Student: What is the target?

Tutor: A DUF211 domain-containing protein from Nitrososphaerota, possibly just one domain of it. The site pairs a helix, running from leucine to serine, with a neighbouring strand.

Student: The target sequence is: MPEGSKIAISKIVFDILKPHIPPLVDFVTEIASVSGLEKVDATIVEVDADTDTVKLVVEGNDINLEKLKEVIKKTGAVIHSIDQVVAVKR

The starting binder, a nanobody numbered sequentially along its chain, is: QVQLQESGGGLVQAGGSLRLSCAASGTIFSINTMGWYRQAPGKERELVASITSGGSTKYADSVKGRFTISRDNAKNTVYLQMNSLKPEDTAVYYCAVLEQLDATGTRFRLYWGQGTQVTVSS

Here is the predicted structure of the unmutated complex.
Amino acid sequence: MPEGSKIAISKIVFDILKPHIPPLVDFVTEIASVSGLEKVDATIVEVDADTDTVKLVVEGNDINLEKLKEVIKKTGAVIHSIDQVVAVKR
Amino acid sequence: QVQLQESGGGLVQAGGSLRLSCAASGTIFSINTMGWYRQAPGKERELVASITSGGSTKYADSVKGRFTISRDNAKNTVYLQMNSLKPEDTAVYYCAVLEQLDATGTRFRLYWGQGTQVTVSS
């Protein structure tokens, strides 16, 4: 019964600390494998000696947040914060 | 806004070949990485192949040696040549653009097209 009406995440904004390797383009390609993503937007907002600070915006249909965190961690990146979550009723 | 138009899908016998095309507009094609993803019913989307602006390619292990990605910057088109097709290759194939939004590669945005169905019969 509850599965007939559900809340789905449609957008998340992350603040990420990413090692310089892999390059941003490869990071985005890895993130894009997560189910439910329709748009992935990544911007380097600051470059430090060892890391890039990346604003990662993902949009989609029923985004799997836990899987996305898992994929981000596998790249060697650290989630500094989740700055926005948008949820919609389906 | 980026527009992606896939074509070339269809029904083919196992062992056969298909060539997918994807025309892109609304972006500077020559600086973008292009790719093909696929999604079979009940499965997650997977990267099949990608090609950078410099021509470097990547392939999923399951398609290496059978599929070839290429690009024609004059036509703003990316291709996927699919040979030795297997029933396991049955999926909706999506063109993807990894749009480089700045000159130095500090901002990227990825979109997918609407998809084209590939069905491989045994």

How do they meet?

Tutor: The binder's CDR3 loop lies along the target strand, with backbone hydrogen bonds to Val40, Ala42 and Ile44, while its side chains cover Leu24, Val25, Val28 and Ala32 on the target helix. All structures and outcomes here are computed predictions, untested by experiment.

Student: What does threonine in place of the binder's Phe108 do?

Tutor: Predicted affinity decreases sharply. Phenylalanine rests against the target's Leu24 and Val25, its backbone bonded to Ala42. The mutant has no reliable placement; threonine is probably too small and polar for this patch.

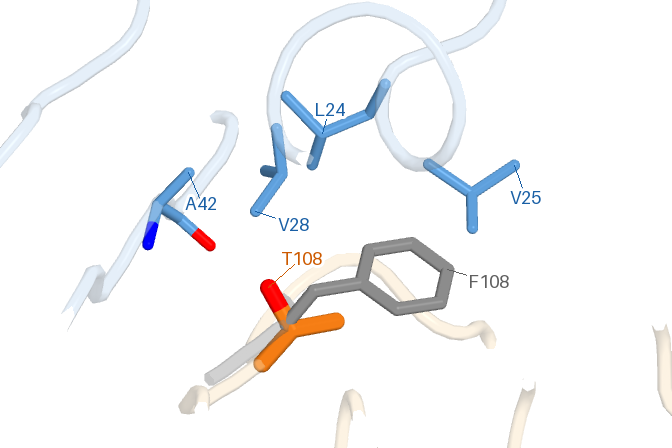
Threonine (orange) in place of Phe108 (gray), overlaid on the earlier pose, with target Leu24, Val25, Val28 and Ala42 (blue). Each close-up shows one of several predicted models, with close polar atoms joined by dashes; the text follows the consensus of the predictions, so the two can differ.

Student: And leucine in place of Phe108?

Tutor: It is expected to enhance affinity, making this the best design so far. Leucine keeps the same contacts, although the binder's Arg107 loses its hydrogen bond to target Thr43. An aliphatic chain may fit better, but the contacts don't show why.

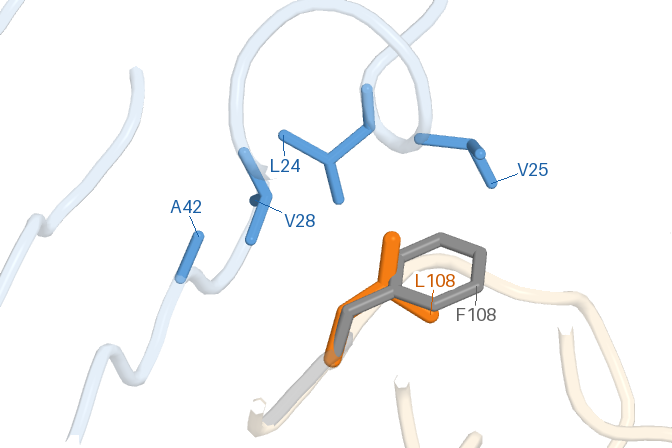
Leucine in place of Phe108, with target Leu24, Val25, Val28 and Ala42.

Student: Building on that, serine in place of Leu101?

Tutor: The predicted effect is negative. Neither residue touches the target consistently, but the binder's Arg109 loses its salt bridge to target Asp41 and its contact with Lys39, while framework Glu44 gains contacts with target Ser35. Perhaps the loop shifts.

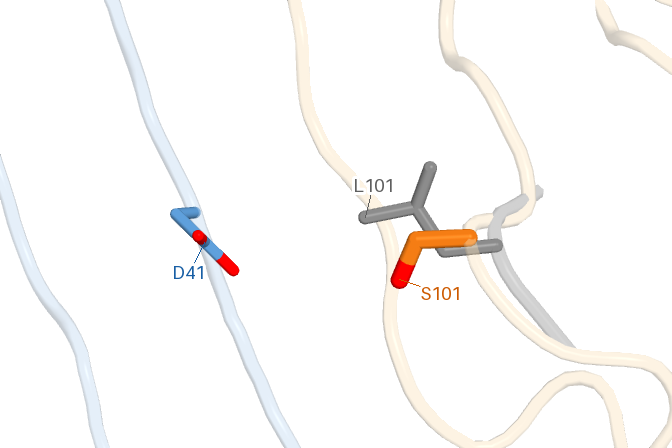
Serine in place of Leu101, with target Asp41.

Student: What about tryptophan in place of Leu98, with arginine in place of Leu108?

Tutor: The pair is predicted to weaken binding greatly. Both leucines lie on the target helix, Leu98 against Val25 and Val28, and the mutant finds no dependable arrangement. Bulk or buried charge could be responsible.

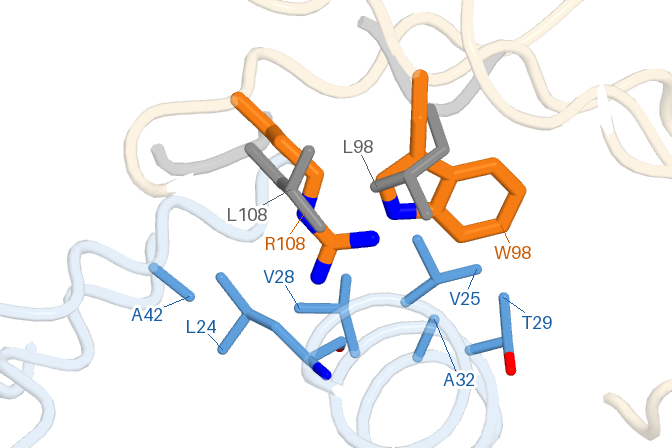
Tryptophan at 98 and arginine at 108, overlaid on the earlier pose, with target Leu24, Val25, Val28 and Ala32.

Student: Tyrosine in place of Arg107?

Tutor: Predicted affinity decreases steeply. Arginine forms a salt bridge with target Asp41 and leans on Thr43; with tyrosine, the complex is uncertain. The charge is gone, and a rigid ring may sit poorly on this polar face.

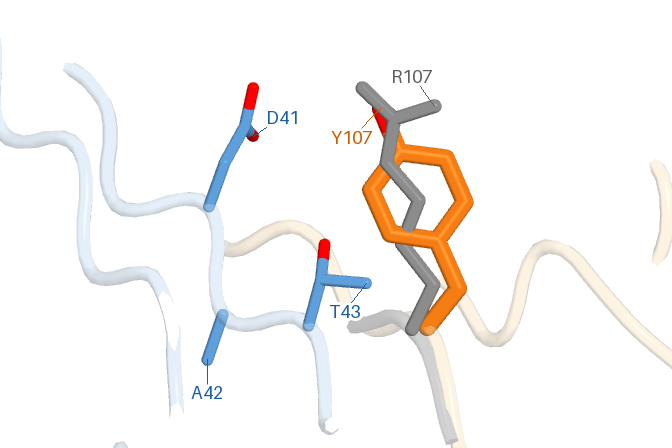
Tyrosine in place of Arg107, with target Asp41, Ala42 and Thr43.

Student: And arginine in place of Leu108 alone?

Tutor: It is expected to reduce affinity severely, again without a trustworthy pose. So this substitution does harm even without the tryptophan, probably by pushing a charge against the target's hydrophobic Leu24 and Val25.

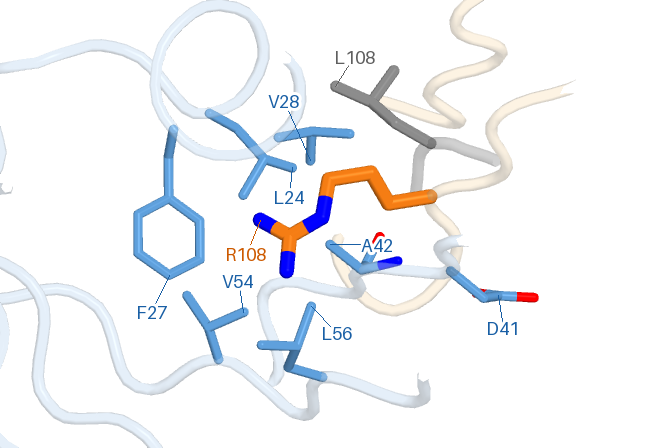
Arginine in place of Leu108, overlaid on the earlier pose, with target Leu24, Phe27, Val28 and Ala42.

Student: How about arginine in place of Lys58, with lysine in place of Leu101?

Tutor: The predicted effect is strongly negative. In CDR2, Lys58 only grazes target Asp26 in the best design so far, whereas arginine forms salt bridges with Asp26 and Glu30. Position 101 still makes no lasting contact. These contacts don't explain the loss, and neither substitution can be singled out.

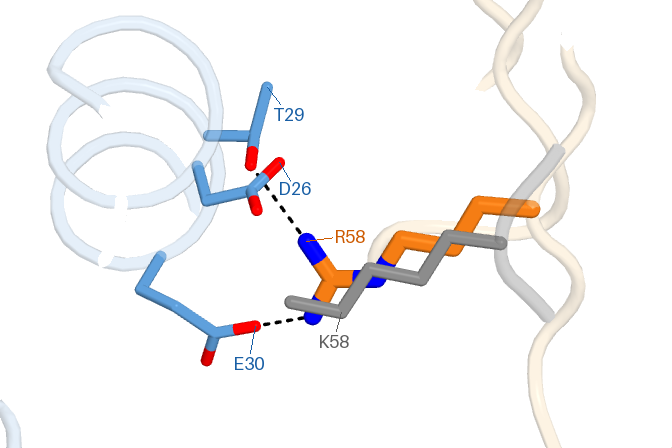
Arginine in place of Lys58, with target Asp26, Thr29 and Glu30.

Student: Aspartate in place of Gly105, with isoleucine in place of Arg107?

Tutor: Predicted affinity decreases greatly, and the binder has no settled position. Glycine just brushes target Leu24, so aspartate may bring charge near a hydrophobic surface, while isoleucine cannot pair with target Asp41. Either could matter.

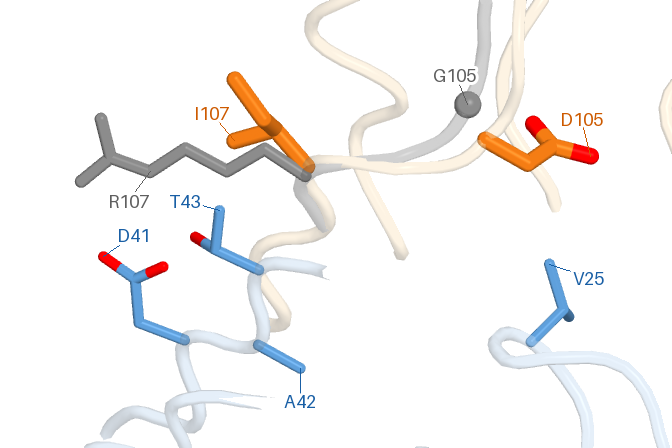
Aspartate at 105 and isoleucine at 107, with target Val25, Asp41, Ala42 and Thr43.

Student: Methionine in place of Leu108?

Tutor: This is predicted to weaken binding. Methionine keeps leucine's contacts with target Leu24, Val25 and Ala42, so the cause is unclear; its more flexible chain may cost more to hold still.

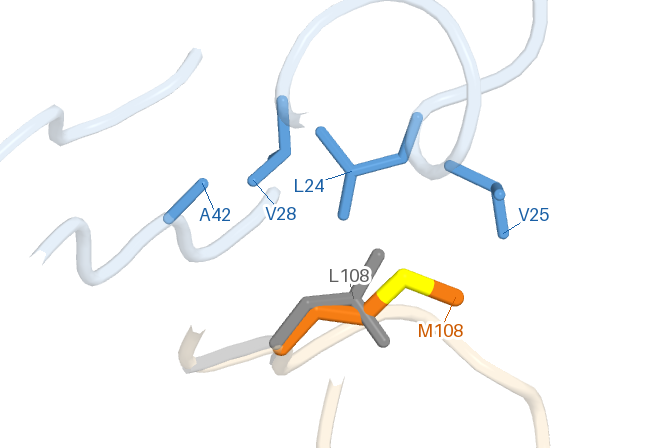
Methionine in place of Leu108, with target Leu24, Val25, Val28 and Ala42.

Student: Aspartate in place of Leu108?

Tutor: The predicted effect is heavily negative, and no credible complex emerges. A carboxylate would have to shed water to take leucine's place against target Leu24 and Val25, so this patch seems to reject either charge.

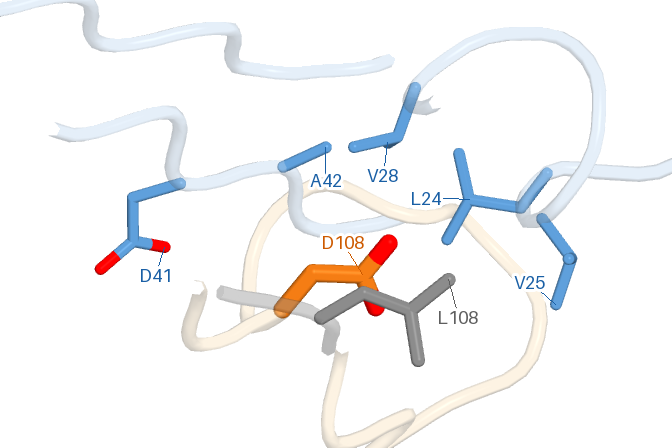
Aspartate in place of Leu108, overlaid on the earlier pose, with target Leu24, Val25, Val28 and Asp41.

Student: What of valine in place of Leu108, with phenylalanine in place of Leu110?

Tutor: Together they are expected to reduce affinity. Valine adds a contact with target Val28, and phenylalanine keeps leucine's contacts with Val28, Ala32 and Val40. However, the binder's Leu98 loses Val28, and its Tyr37 loses a hydrogen bond to the backbone of target Thr29. The pair may disturb neighbouring packing.

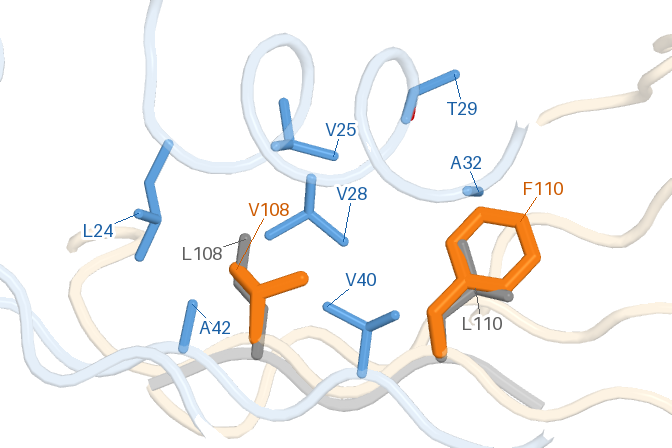
Valine at 108 and phenylalanine at 110, with target Val25, Val28, Thr29, Ala32 and Val40.

Student: Tryptophan in place of Arg107, with glutamate in place of Leu108?

Tutor: Predicted affinity decreases drastically, leaving the pose unresolved. The mutant gives up the salt bridge to target Asp41 and brings charge toward Leu24 and Val25. That echoes tyrosine at 107 and aspartate at 108, so both substitutions may contribute.

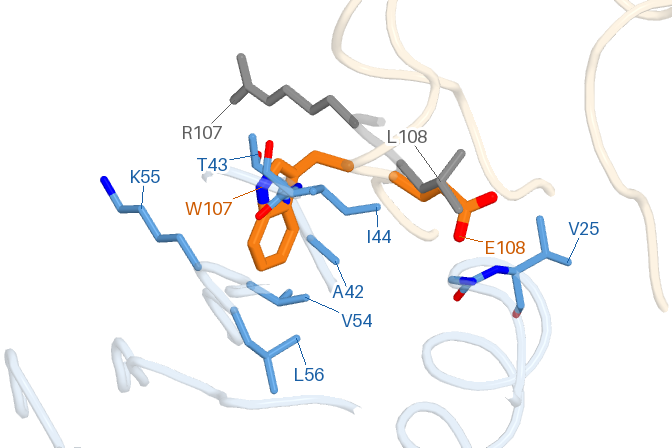
Tryptophan at 107 and glutamate at 108, overlaid on the earlier pose, with target Leu24, Val25, Thr43 and Ile44.

Student: Phenylalanine in place of Leu98, with serine in place of Arg107?

Tutor: These are predicted to strengthen binding, and both carry forward in the best design so far. Phenylalanine extends leucine's coverage of target Val25 and Val28 to Thr29 and Ala32. Serine trades the Asp41 salt bridge for a hydrogen bond to target Thr43, and the binder's Arg109 no longer sits near the like-charged target Lys39. Credit can't be divided, but a charge at 107 is evidently dispensable in this setting.

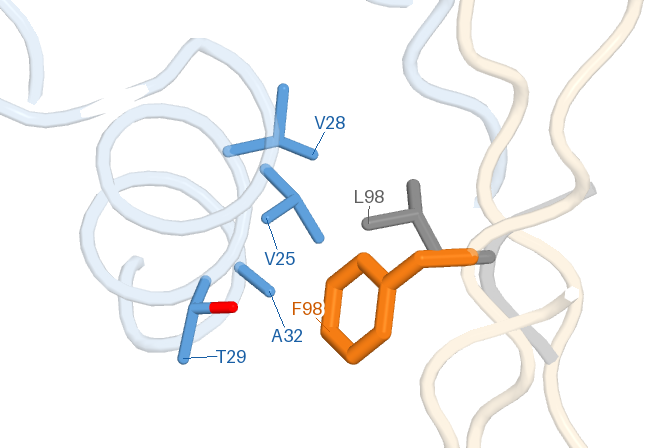
Phenylalanine in place of Leu98, with target Val25, Val28, Thr29 and Ala32.

Student: From there, phenylalanine in place of Leu108?

Tutor: Predicted affinity is essentially unchanged, so leucine stays. The ring keeps the contacts with target Leu24, Val25 and Ala42, while framework Glu44 and Leu47 lose theirs with target Ser35 and Thr29. Leucine's earlier advantage may depend on its neighbours.

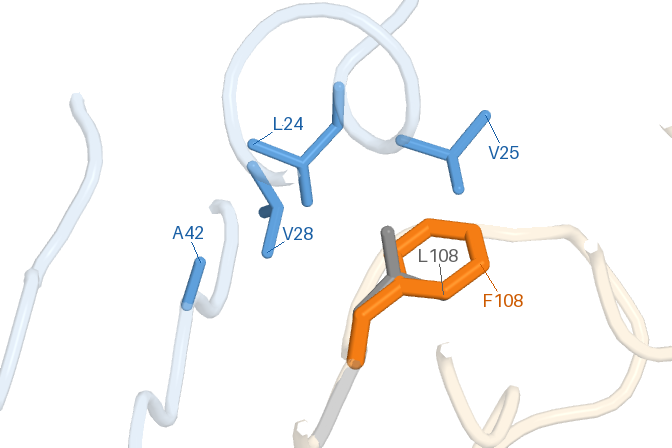
Phenylalanine in place of Leu108, with target Leu24, Val25, Val28 and Ala42.

Student: Isoleucine in place of Leu108?

Tutor: Predicted affinity increases, and this becomes the best design so far. Isoleucine retains leucine's contacts and also reaches target Val28, though framework Leu47 loses Thr29. Branching near the backbone suits a strand, and isoleucine combines that with leucine's hydrophobic bulk, which threonine and valine lack.

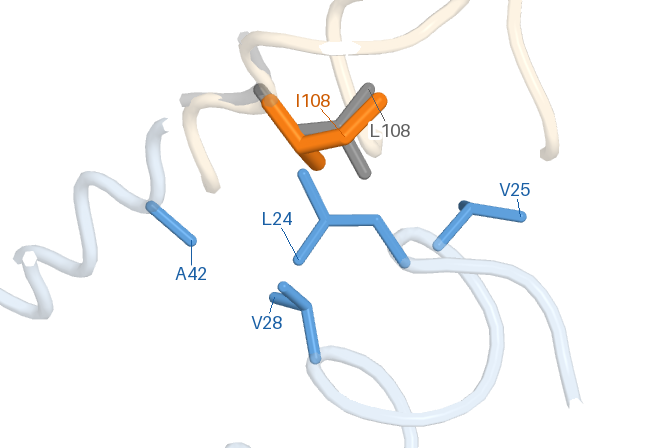
Isoleucine in place of Leu108, with target Leu24, Val25, Val28 and Ala42.

Student: Leucine in place of Gly105, with glutamine in place of Arg109?

Tutor: The mutant is expected to reduce affinity substantially. Like glycine, leucine only skims the target, at Leu24 and now Ile44. Glutamine replaces the salt bridge to target Asp41 with a neutral hydrogen bond, and the binder's Phe98, Thr106 and Trp112 each lose some contact. Lost charge or a stiffer loop could explain it.

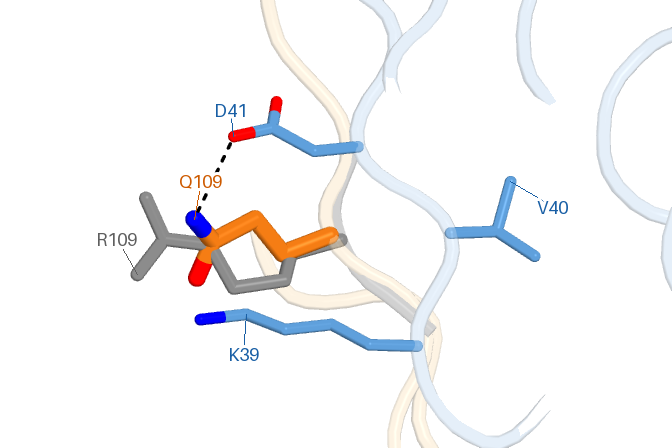
Glutamine in place of Arg109, with target Lys39, Val40 and Asp41.

Student: Glycine in place of Phe98, with leucine in place of Arg109?

Tutor: Binding is predicted to weaken dramatically, with no convincing placement. Glycine removes the ring covering the target helix, and leucine cannot form the salt bridge to target Asp41. Both losses plausibly count.

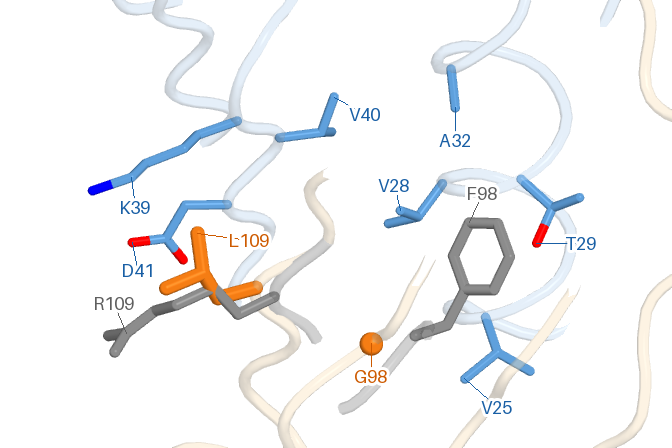
Glycine at 98 and leucine at 109, with target Val25, Val28, Ala32 and Asp41.

Student: Which design is best overall?

Tutor: The one carrying Phe98, Ser107 and Ile108. Its interface is confidently modelled, and its predicted affinity is far above the starting design's: QVQLQESGGGLVQAGGSLRLSCAASGTIFSINTMGWYRQAPGKERELVASITSGGSTKYADSVKGRFTISRDNAKNTVYLQMNSLKPEDTAVYYCAVFEQLDATGTSIRLYWGQGTQVTVSS

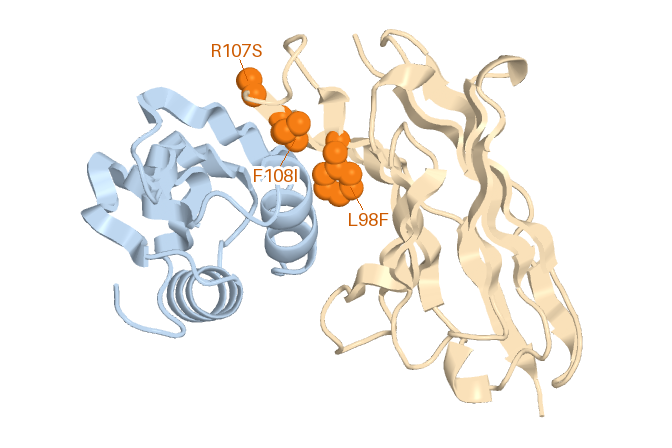
The final complex, with the target pale blue, the binder pale orange and the changed side chains as orange spheres.

Student: So what does this target want from a binder?

Tutor: The predictions favor a CDR3 whose backbone at 106, 108 and 110 pairs with the target strand, and hydrophobic side chains over the target helix: isoleucine at 108 against Leu24, Val25 and Val28, phenylalanine at 98, and leucine at 110. On the polar face, they favor serine at 107 beside target Thr43, tried only alongside Phe98, and arginine at 109 opposite Asp41, replaced only in double mutants. The binder's Tyr37, Lys58 and Trp112 support the edges.

They disfavor charged or small polar residues at 108 and, less cleanly, aromatic or hydrophobic ones at 107. Changes at 101 and 105 also deserve caution, despite their scant contact with the target.